The target is a type II toxin-antitoxin system RelE/ParE family toxin from Capnocytophaga canimorsus.

Target sequence: MSRLVVWTRIAENELYNSLDYWMKHNKSSVYSNKVFSSVQANLKLLIKNPYLGSPFRYAGVRRFTIMKRFSLYYYFDDDYLYIVHFWDNSRDLENF

Starting nanobody, numbered sequentially along the chain: QVQLVESGGGSVQAGGSLRLSCAASGSISSFKIMGWFRQAPGKEREGVAALYVRFGEAYYANSVKGRFTVSLDNAKNTVYLQMNSLKPEDTALYYCAASKRLSLFDDFKSTVDYWGQGTQVTVSA

Predicted complex (target, then binder):
Amino acid sequence: MSRLVVWTRIAENELYNSLDYWMKHNKSSVYSNKVFSSVQANLKLLIKNPYLGSPFRYAGVRRFTIMKRFSLYYYFDDDYLYIVHFWDNSRDLENF
Amino acid sequence: QVQLVESGGGSVQAGGSLRLSCAASGSISSFKIMGWFRQAPGKEREGVAALYVRFGEAYYANSVKGRFTVSLDNAKNTVYLQMNSLKPEDTALYYCAASKRLSLFDDFKSTVDYWGQGTQVTVSA
Repeated sequence: MSRLVVWTRIAENELYNSLDYWMKHNKSSVYSNKVFSSVQANLKLLIKNPYLGSPFRYAGVRRFTIMKRFSLYYYFDDDYLYIVHFWDNSRDLENF
Repeated sequence: QVQLVESGGGSVQAGGSLRLSCAASGSISSFKIMGWFRQAPGKEREGVAALYVRFGEAYYANSVKGRFTVSLDNAKNTVYLQMNSLKPEDTALYYCAASKRLSLFDDFKSTVDYWGQGTQVTVSA
């Protein structure tokens, strides 16, 4: 059976801040809704097969990239998938 | 503590429409998800529709897609369920639900913090 998804407060805030940024930047919620829908769809895949993400720095932490722009950082056990960060990689490129 | 009060249930013939309302007794700003469940006699309570409050993204059970619409009036702290093209199999007790935690639509039931008391919808053949 699939795992339950648990968002840390930090990861949830990072998601909403990113969605809010793109809504204000685009003056439209269309892209932000597309991002949110893509996050939901990919989490359905990850709860069934959490090894789809790549190992990342820390033992047990994995990274999964969505829409080639956003990264979910997570770890998991048999019952849960814990999202610990959501990162908007496109804004990192814009800030260098 | 927030209370959810449903209204708008009733009896209607197949093909008809009803609009359910769910008024929250306080601010809904802390909720991540609000939505609707239903329970027919002898069956488990099942998810019907959910709205992700901040950006208004809505999700629906396959059995109601294209017929039901969930919406929110933030100023009135009220969530609605517009039910069109009703079928006898839509007959059930309808519950409003809210969660303070973000979850997948399929997991919404397990994260509900507040349930309404329900409003009956009966659809005659």

All structures and outcomes here are computed predictions, and none comes from a binding measurement.

## Mutant 1: L104R

The L104R variant is predicted to bind much less tightly than the starting design, which is the current lead. In the lead, the binder's Leu104 in CDR3 rests against the target's Val5, Gln40 and Leu43. The mutant cannot be placed reliably on the target, so its contacts are unknown. A long, charged arginine is probably a poor match for this largely hydrophobic patch.

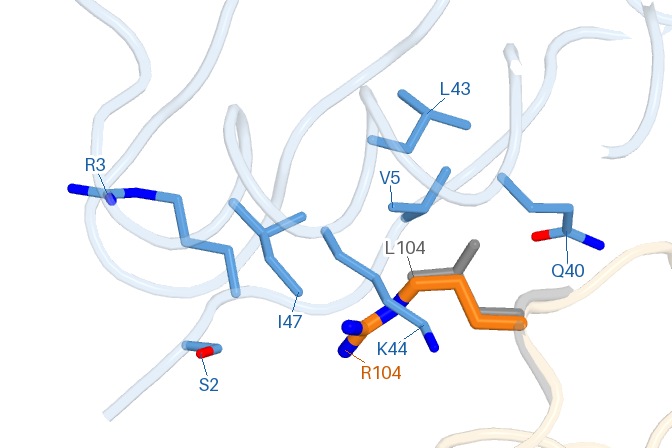
L104R laid onto the earlier pose near the target's Val5, Gln40 and Leu43, with the old side chain in gray, the new one in orange and target residues in blue. These views use one predicted model apiece and draw its polar contacts as dashes; the description keeps to bonds found in a majority of the models.

## Mutant 2: L102F

As a variant of the current lead, L102F is a weaker predicted binder. Leu102 in CDR3 sits among the target's Trp7, Glu12 and Phe36, and with phenylalanine there the binding mode becomes uncertain. Both side chains are hydrophobic, which suggests that the ring's size or rigid shape is the difficulty.

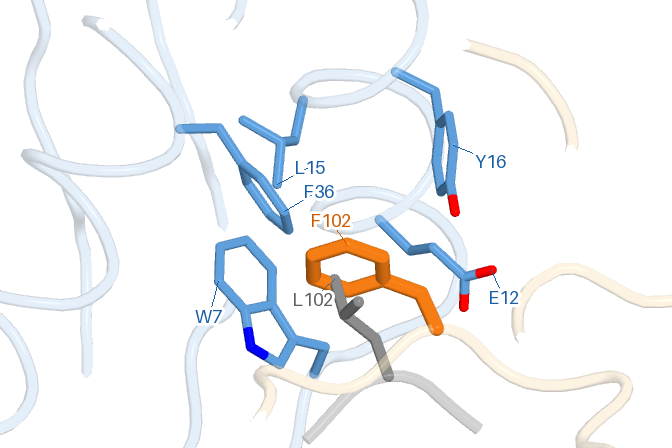
L102F beside the target's Trp7, Glu12 and Phe36.

## Mutant 3: D107W

Following D107W, the modelled complex shows severely impaired binding. Asp107 in CDR3 lies against the target's Leu4. Tryptophan might seem a natural partner for leucine, yet the mutant has no dependable placement. Its bulk, or the loss of aspartate's charge, may disturb the loop, but the contacts do not settle this.

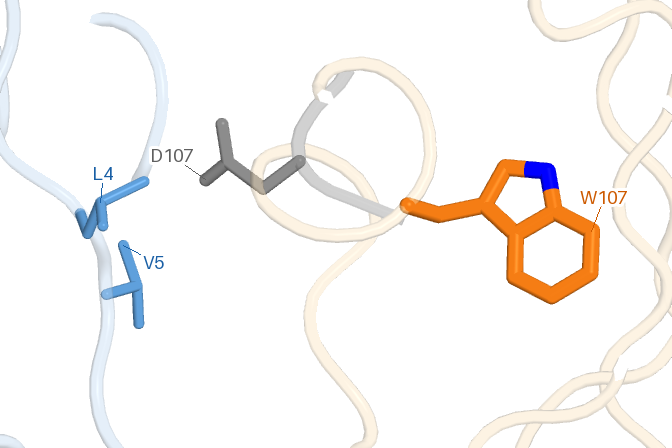
D107W laid onto the earlier pose beside the target's Leu4 and Val5.

## Mutant 4: Y52S, F55H, L102V

The combination of Y52S, F55H and L102V is a large predicted loss for binding. In the lead's CDR2, Tyr52 touches the target's Phe36 and hydrogen-bonds to Gln40, while Phe55 covers the target's Leu19, Asp20 and Met23. Both become more polar and Leu102 is shortened, leaving no convincing arrangement of the complex. Lost hydrophobic surface is a plausible cause, though no one substitution can be blamed.

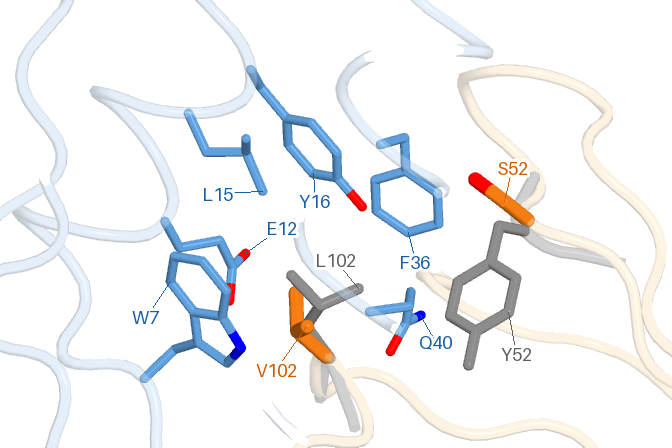
L102V and Y52S laid onto the earlier pose near the target's Trp7, Glu12, Phe36 and Gln40.

## Mutant 5: Y52P

For Y52P, computed binding is much stronger than that of the current lead. Proline keeps the contact with the target's Phe36 but gives up tyrosine's hydrogen bond to Gln40.

The surrounding interface rearranges. The binder's Phe55 now reaches Phe36, and the backbones of Gly56 and Ser103 hydrogen-bond to the target's Asn33 and Gln40, respectively. The binder's Glu57 loses its contact with Phe36 and its bond to Ser37, and Tyr59 leaves Gln40. A compact, rigid proline may let both loops settle more favorably against this target helix. Y52P is carried forward as the current lead.

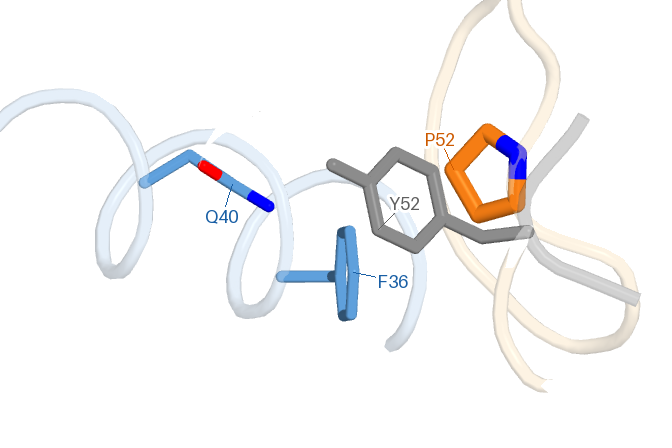
Y52P beside the target's Phe36 and Gln40.

## Mutant 6: L102F

The L102F variant, now on the Pro52 background, is expected to bind far less tightly than the current lead. Phenylalanine keeps leucine's contacts with the target's Trp7, Glu12 and Phe36, adds Leu15 and Gln40, and makes a backbone hydrogen bond to Glu12. These extra contacts do not explain the loss. Since the ring fares poorly on both backgrounds, it may fit here only with some strain.

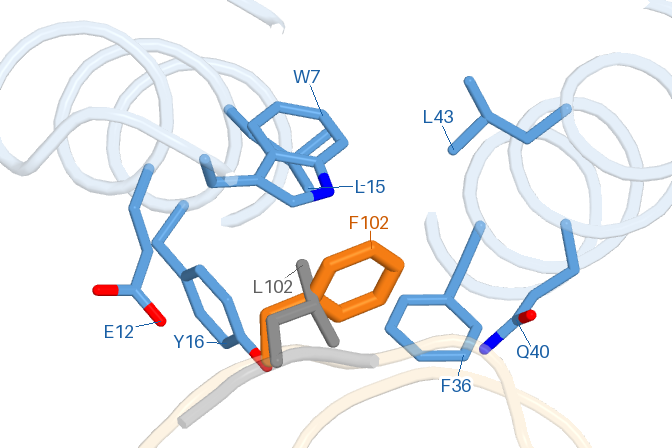
L102F among the target's Trp7, Glu12, Leu15, Phe36 and Gln40.

## Mutant 7: G56S, E57T, S103Y

As a variant of the current lead, G56S with E57T and S103Y is a much weaker predicted binder. Its position on the target is unresolved. In the lead, Glu57 only grazes the target's Ser37, while Gly56 and Ser103 bond through their backbones to Asn33 and Gln40. Larger side chains could obstruct such close backbone approaches, although the three effects cannot be separated.

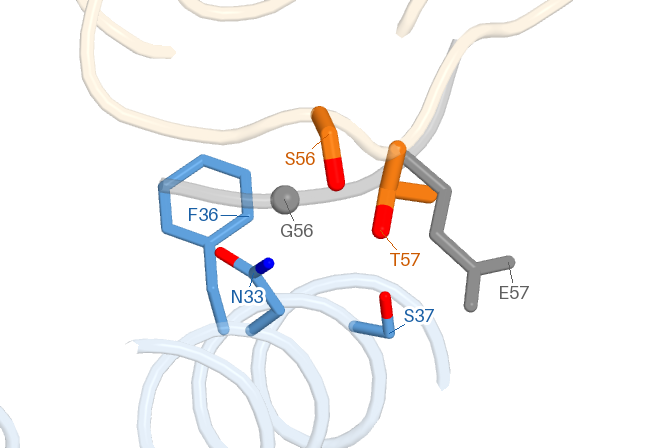
G56S and E57T laid onto the earlier pose near the target's Asn33, Phe36 and Ser37.

## Mutant 8: D106V

Following D106V, the complex shows impaired binding in the prediction. Asp106 in CDR3 makes only glancing contact with the target's Lys44, and valine makes no persistent contact at all. A negative charge near that lysine may be useful even without close packing.

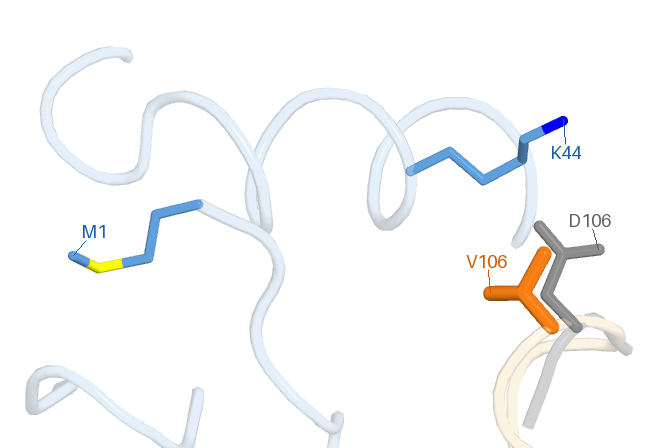
D106V near the target's Met1 and Lys44.

## Mutant 9: G56A

G56A is a large computed loss for binding. Glycine's backbone hydrogen bond to the target's Asn33 disappears, and alanine merely brushes Ser29 and Asn33. The binder's Phe55 loses the target's Asp20 and Phe36, and Leu104 loses Ile47.

New contacts from the binder's Glu57 to Asn33, and from Phe105 to Phe36 and the backbone-bonded Gln40, evidently do not compensate. Such disruption from one methyl group suggests that CDR2 needs glycine's small size or its unusual backbone freedom.

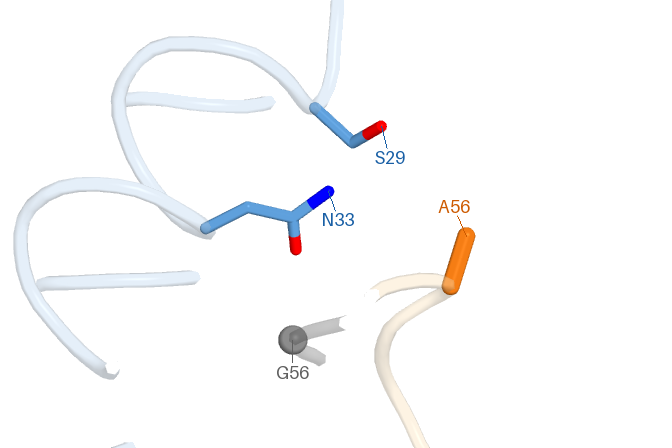
G56A near the target's Ser29 and Asn33, with the old binder laid onto the new pose.

## Mutant 10: G56L

For G56L, modelled binding is much weaker than that of the current lead. Leucine finds no lasting target contact, and the backbone bond to Asn33 is lost. As with alanine, the binder's Phe55 leaves Asp20 and Phe36, while Glu57 and Phe105 gain the same contacts. Two very different side-chain sizes give a similar rearrangement, which points to the loss of glycine itself.

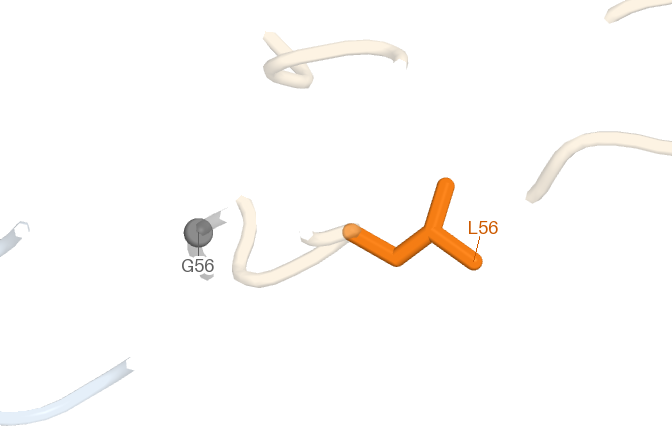
G56L with the old binder laid onto the new pose and no target residue close enough to be drawn.

## Mutant 11: F55Y

The F55Y variant is predicted to bind more tightly than the current lead. Tyrosine keeps the ring's broad contact with the target's Tyr16, Leu19, Asp20, Met23, Ser29 and Ser32, though it no longer reaches Phe36. It also forms a hydrogen bond to Asp20. The added hydroxyl probably suits a patch where hydrophobic residues border an acidic one. F55Y joins Y52P in the current lead.

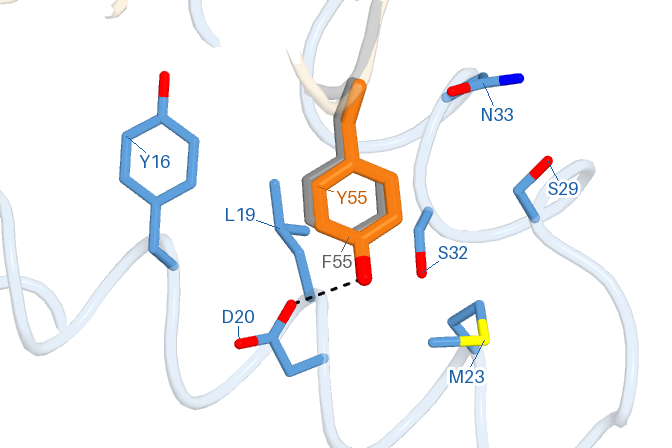
F55Y among the target's Tyr16, Leu19, Asp20, Met23, Ser29 and Ser32.

## Mutant 12: T111V

As a variant of the current lead, T111V is predicted to be about equally effective as a binder. Neither threonine nor the similarly sized valine touches the target consistently from this CDR3 position, so exchanging a hydroxyl for a methyl probably matters little. The lead keeps Thr111.

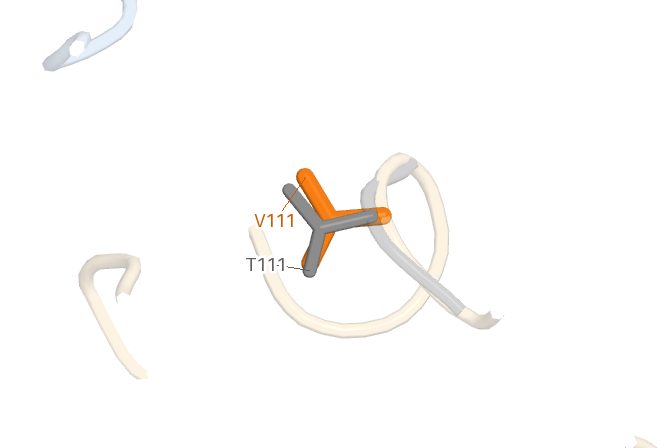
T111V, with no target residue close enough to be drawn.

## Mutant 13: K32I, G56S, D107W

Following K32I, G56S and D107W, the modelled complex shows greatly impaired binding. No trustworthy binding mode emerges. Lys32 in CDR1 lies against the target's Glu12 and Tyr16, and isoleucine removes its positive charge beside that glutamate. However, the mutant also replaces the sensitive Gly56 and repeats D107W, which was unfavorable alone, so the cost of K32I is unknown.

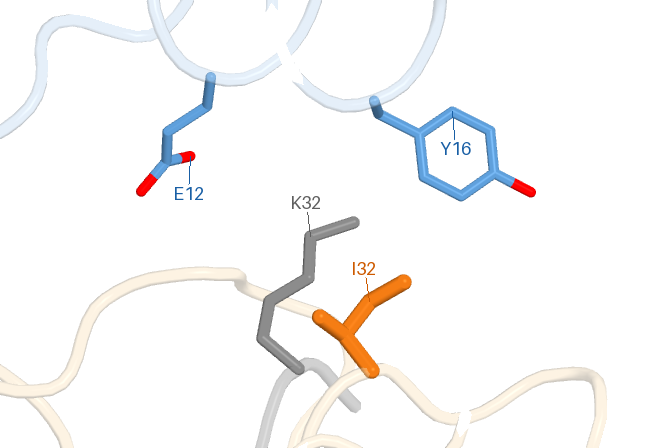
K32I beside the target's Glu12 and Tyr16.

## Mutant 14: K32R, S103A, F105L

Together, K32R, S103A and F105L are a predicted gain for binding. Arg32 stays against the target's Tyr16 and forms a salt bridge with Glu12, which lysine only touches in the preceding lead. Ala103 preserves the backbone bond to the target's Gln40. Leu105 keeps phenylalanine's contact with Gln40, adds a backbone bond to it and reaches Phe36.

Meanwhile, the binder's Leu104 loses Ile47 and Asp107 loses Leu4. The salt bridge and the fit of Leu105 are both plausible contributors, but neither is isolated. All three substitutions enter the current lead.

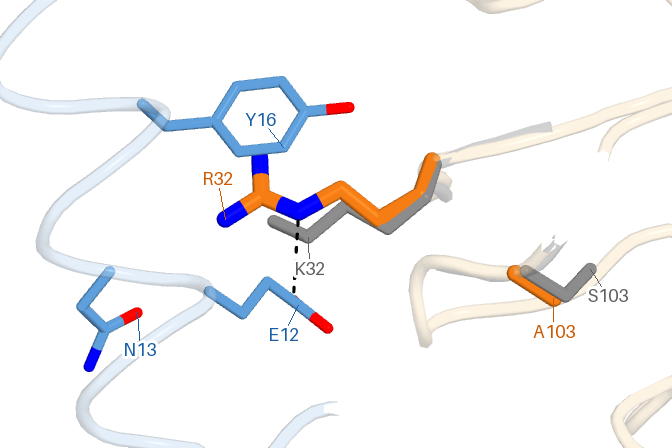
K32R and S103A, shown with the target's Glu12, Asn13 and Tyr16.

## Mutant 15: G56I, K100Q, R101K

For G56I with K100Q and R101K, expected binding is far weaker than that of the current lead. Ile56 touches the target's Leu19 and Phe36 but lacks the backbone bond to Asn33, and the neighboring Tyr55 loses Ser29. In CDR3, Gln100 gives up lysine's faint contact with the target's Glu12.

Arg101 has a salt bridge with Glu12 and a hydrogen bond to the backbone of the target's Trp7, whereas Lys101 only skims Glu12. The binder gains a Tyr59 bond to Ser37 and a Leu102 contact with Tyr16. Losing either Gly56 or arginine's multiple hydrogen-bond donors could outweigh these additions.

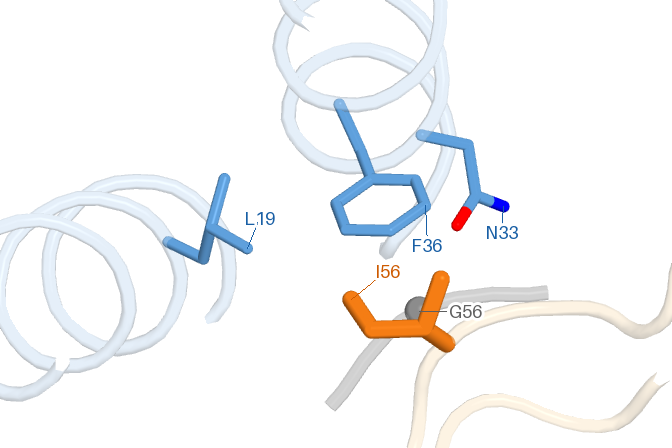
G56I near the target's Leu19, Asn33 and Phe36, with the old binder laid onto the new pose.

## Mutant 16: E57Q, L104F, L105N

The E57Q, L104F and L105N variant is predicted to bind much less tightly than the current lead. Phe104 retains the target's Gln40 and Leu43 but shifts from Val5 and Lys44 toward Trp7, Phe36 and Val39. Asn105 loses leucine's hold on Phe36 and Gln40 and just grazes Leu4. The binder also loses the Ala103 bond to Gln40, the Asp106 salt bridge with Lys44 and the Tyr55 contact with Ser29.

Gln57 and Tyr59 now hydrogen-bond to Gln40, Tyr55 bonds to the backbone of Leu19, and Leu102 reaches Tyr16. The pattern suggests a displaced CDR3, without identifying which substitution is responsible.

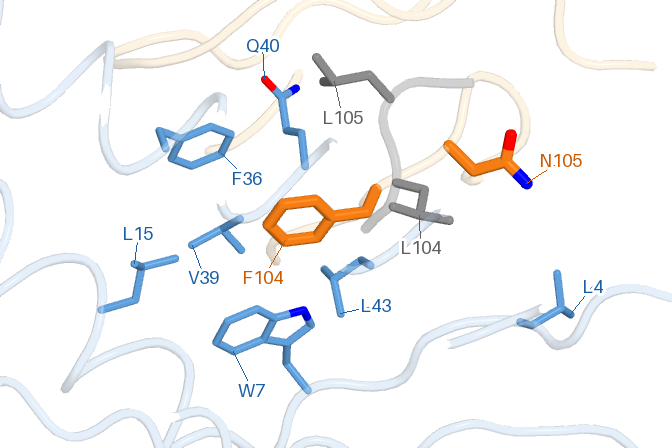
L104F and L105N near the target's Leu4, Trp7, Phe36, Val39, Gln40 and Leu43.

## The resulting design

Mutant 14 is the best design overall, carrying K32R, Y52P, F55Y, S103A and F105L. Its interface is modelled with confidence, and its predicted binding is far better than that of the starting design.

Final sequence: QVQLVESGGGSVQAGGSLRLSCAASGSISSFRIMGWFRQAPGKEREGVAALPVRYGEAYYANSVKGRFTVSLDNAKNTVYLQMNSLKPEDTALYYCAASKRLALLDDFKSTVDYWGQGTQVTVSA

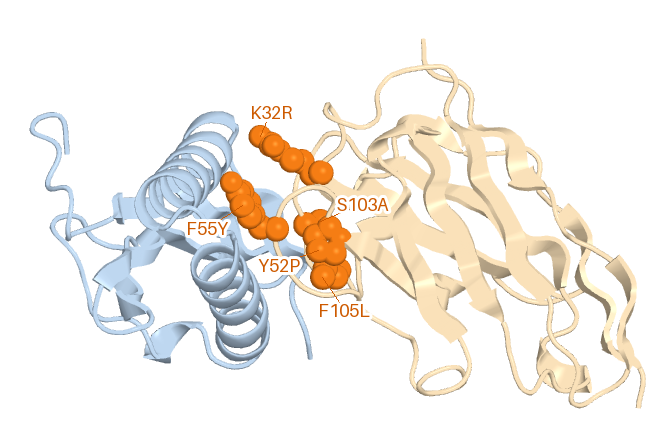
The final complex, with the target in pale blue, the binder in pale orange and side chains that differ from the start as orange spheres.

## What this target wants from a binder

In CDR2, the predictions favor proline at 52 against the target's Phe36, and tyrosine at 55 to cover Leu19 and Met23 while bonding to Asp20. They favor glycine at 56, whose backbone bonds to Asn33. In CDR3, they favor leucine at 102 between the target's Trp7 and Phe36, and at 104 against Val5 and Leu43. Ala103 and Leu105 supply backbone bonds to Gln40, although they are only assessed in combination.

Complementary charges complete the modelled interface: the binder's Arg32 and Arg101 pair with Glu12, Arg54 with Asp20, and Asp106 with Lys44. Of these, only position 106 is tested alone.

The predictions disfavor replacing Gly56, as well as phenylalanine at 102, arginine at 104, valine at 106 and tryptophan at 107. Overall, they favor moderately sized hydrophobic side chains in CDR3 and loops that keep their backbone hydrogen bonds, rather than added bulk that simply touches more of the target.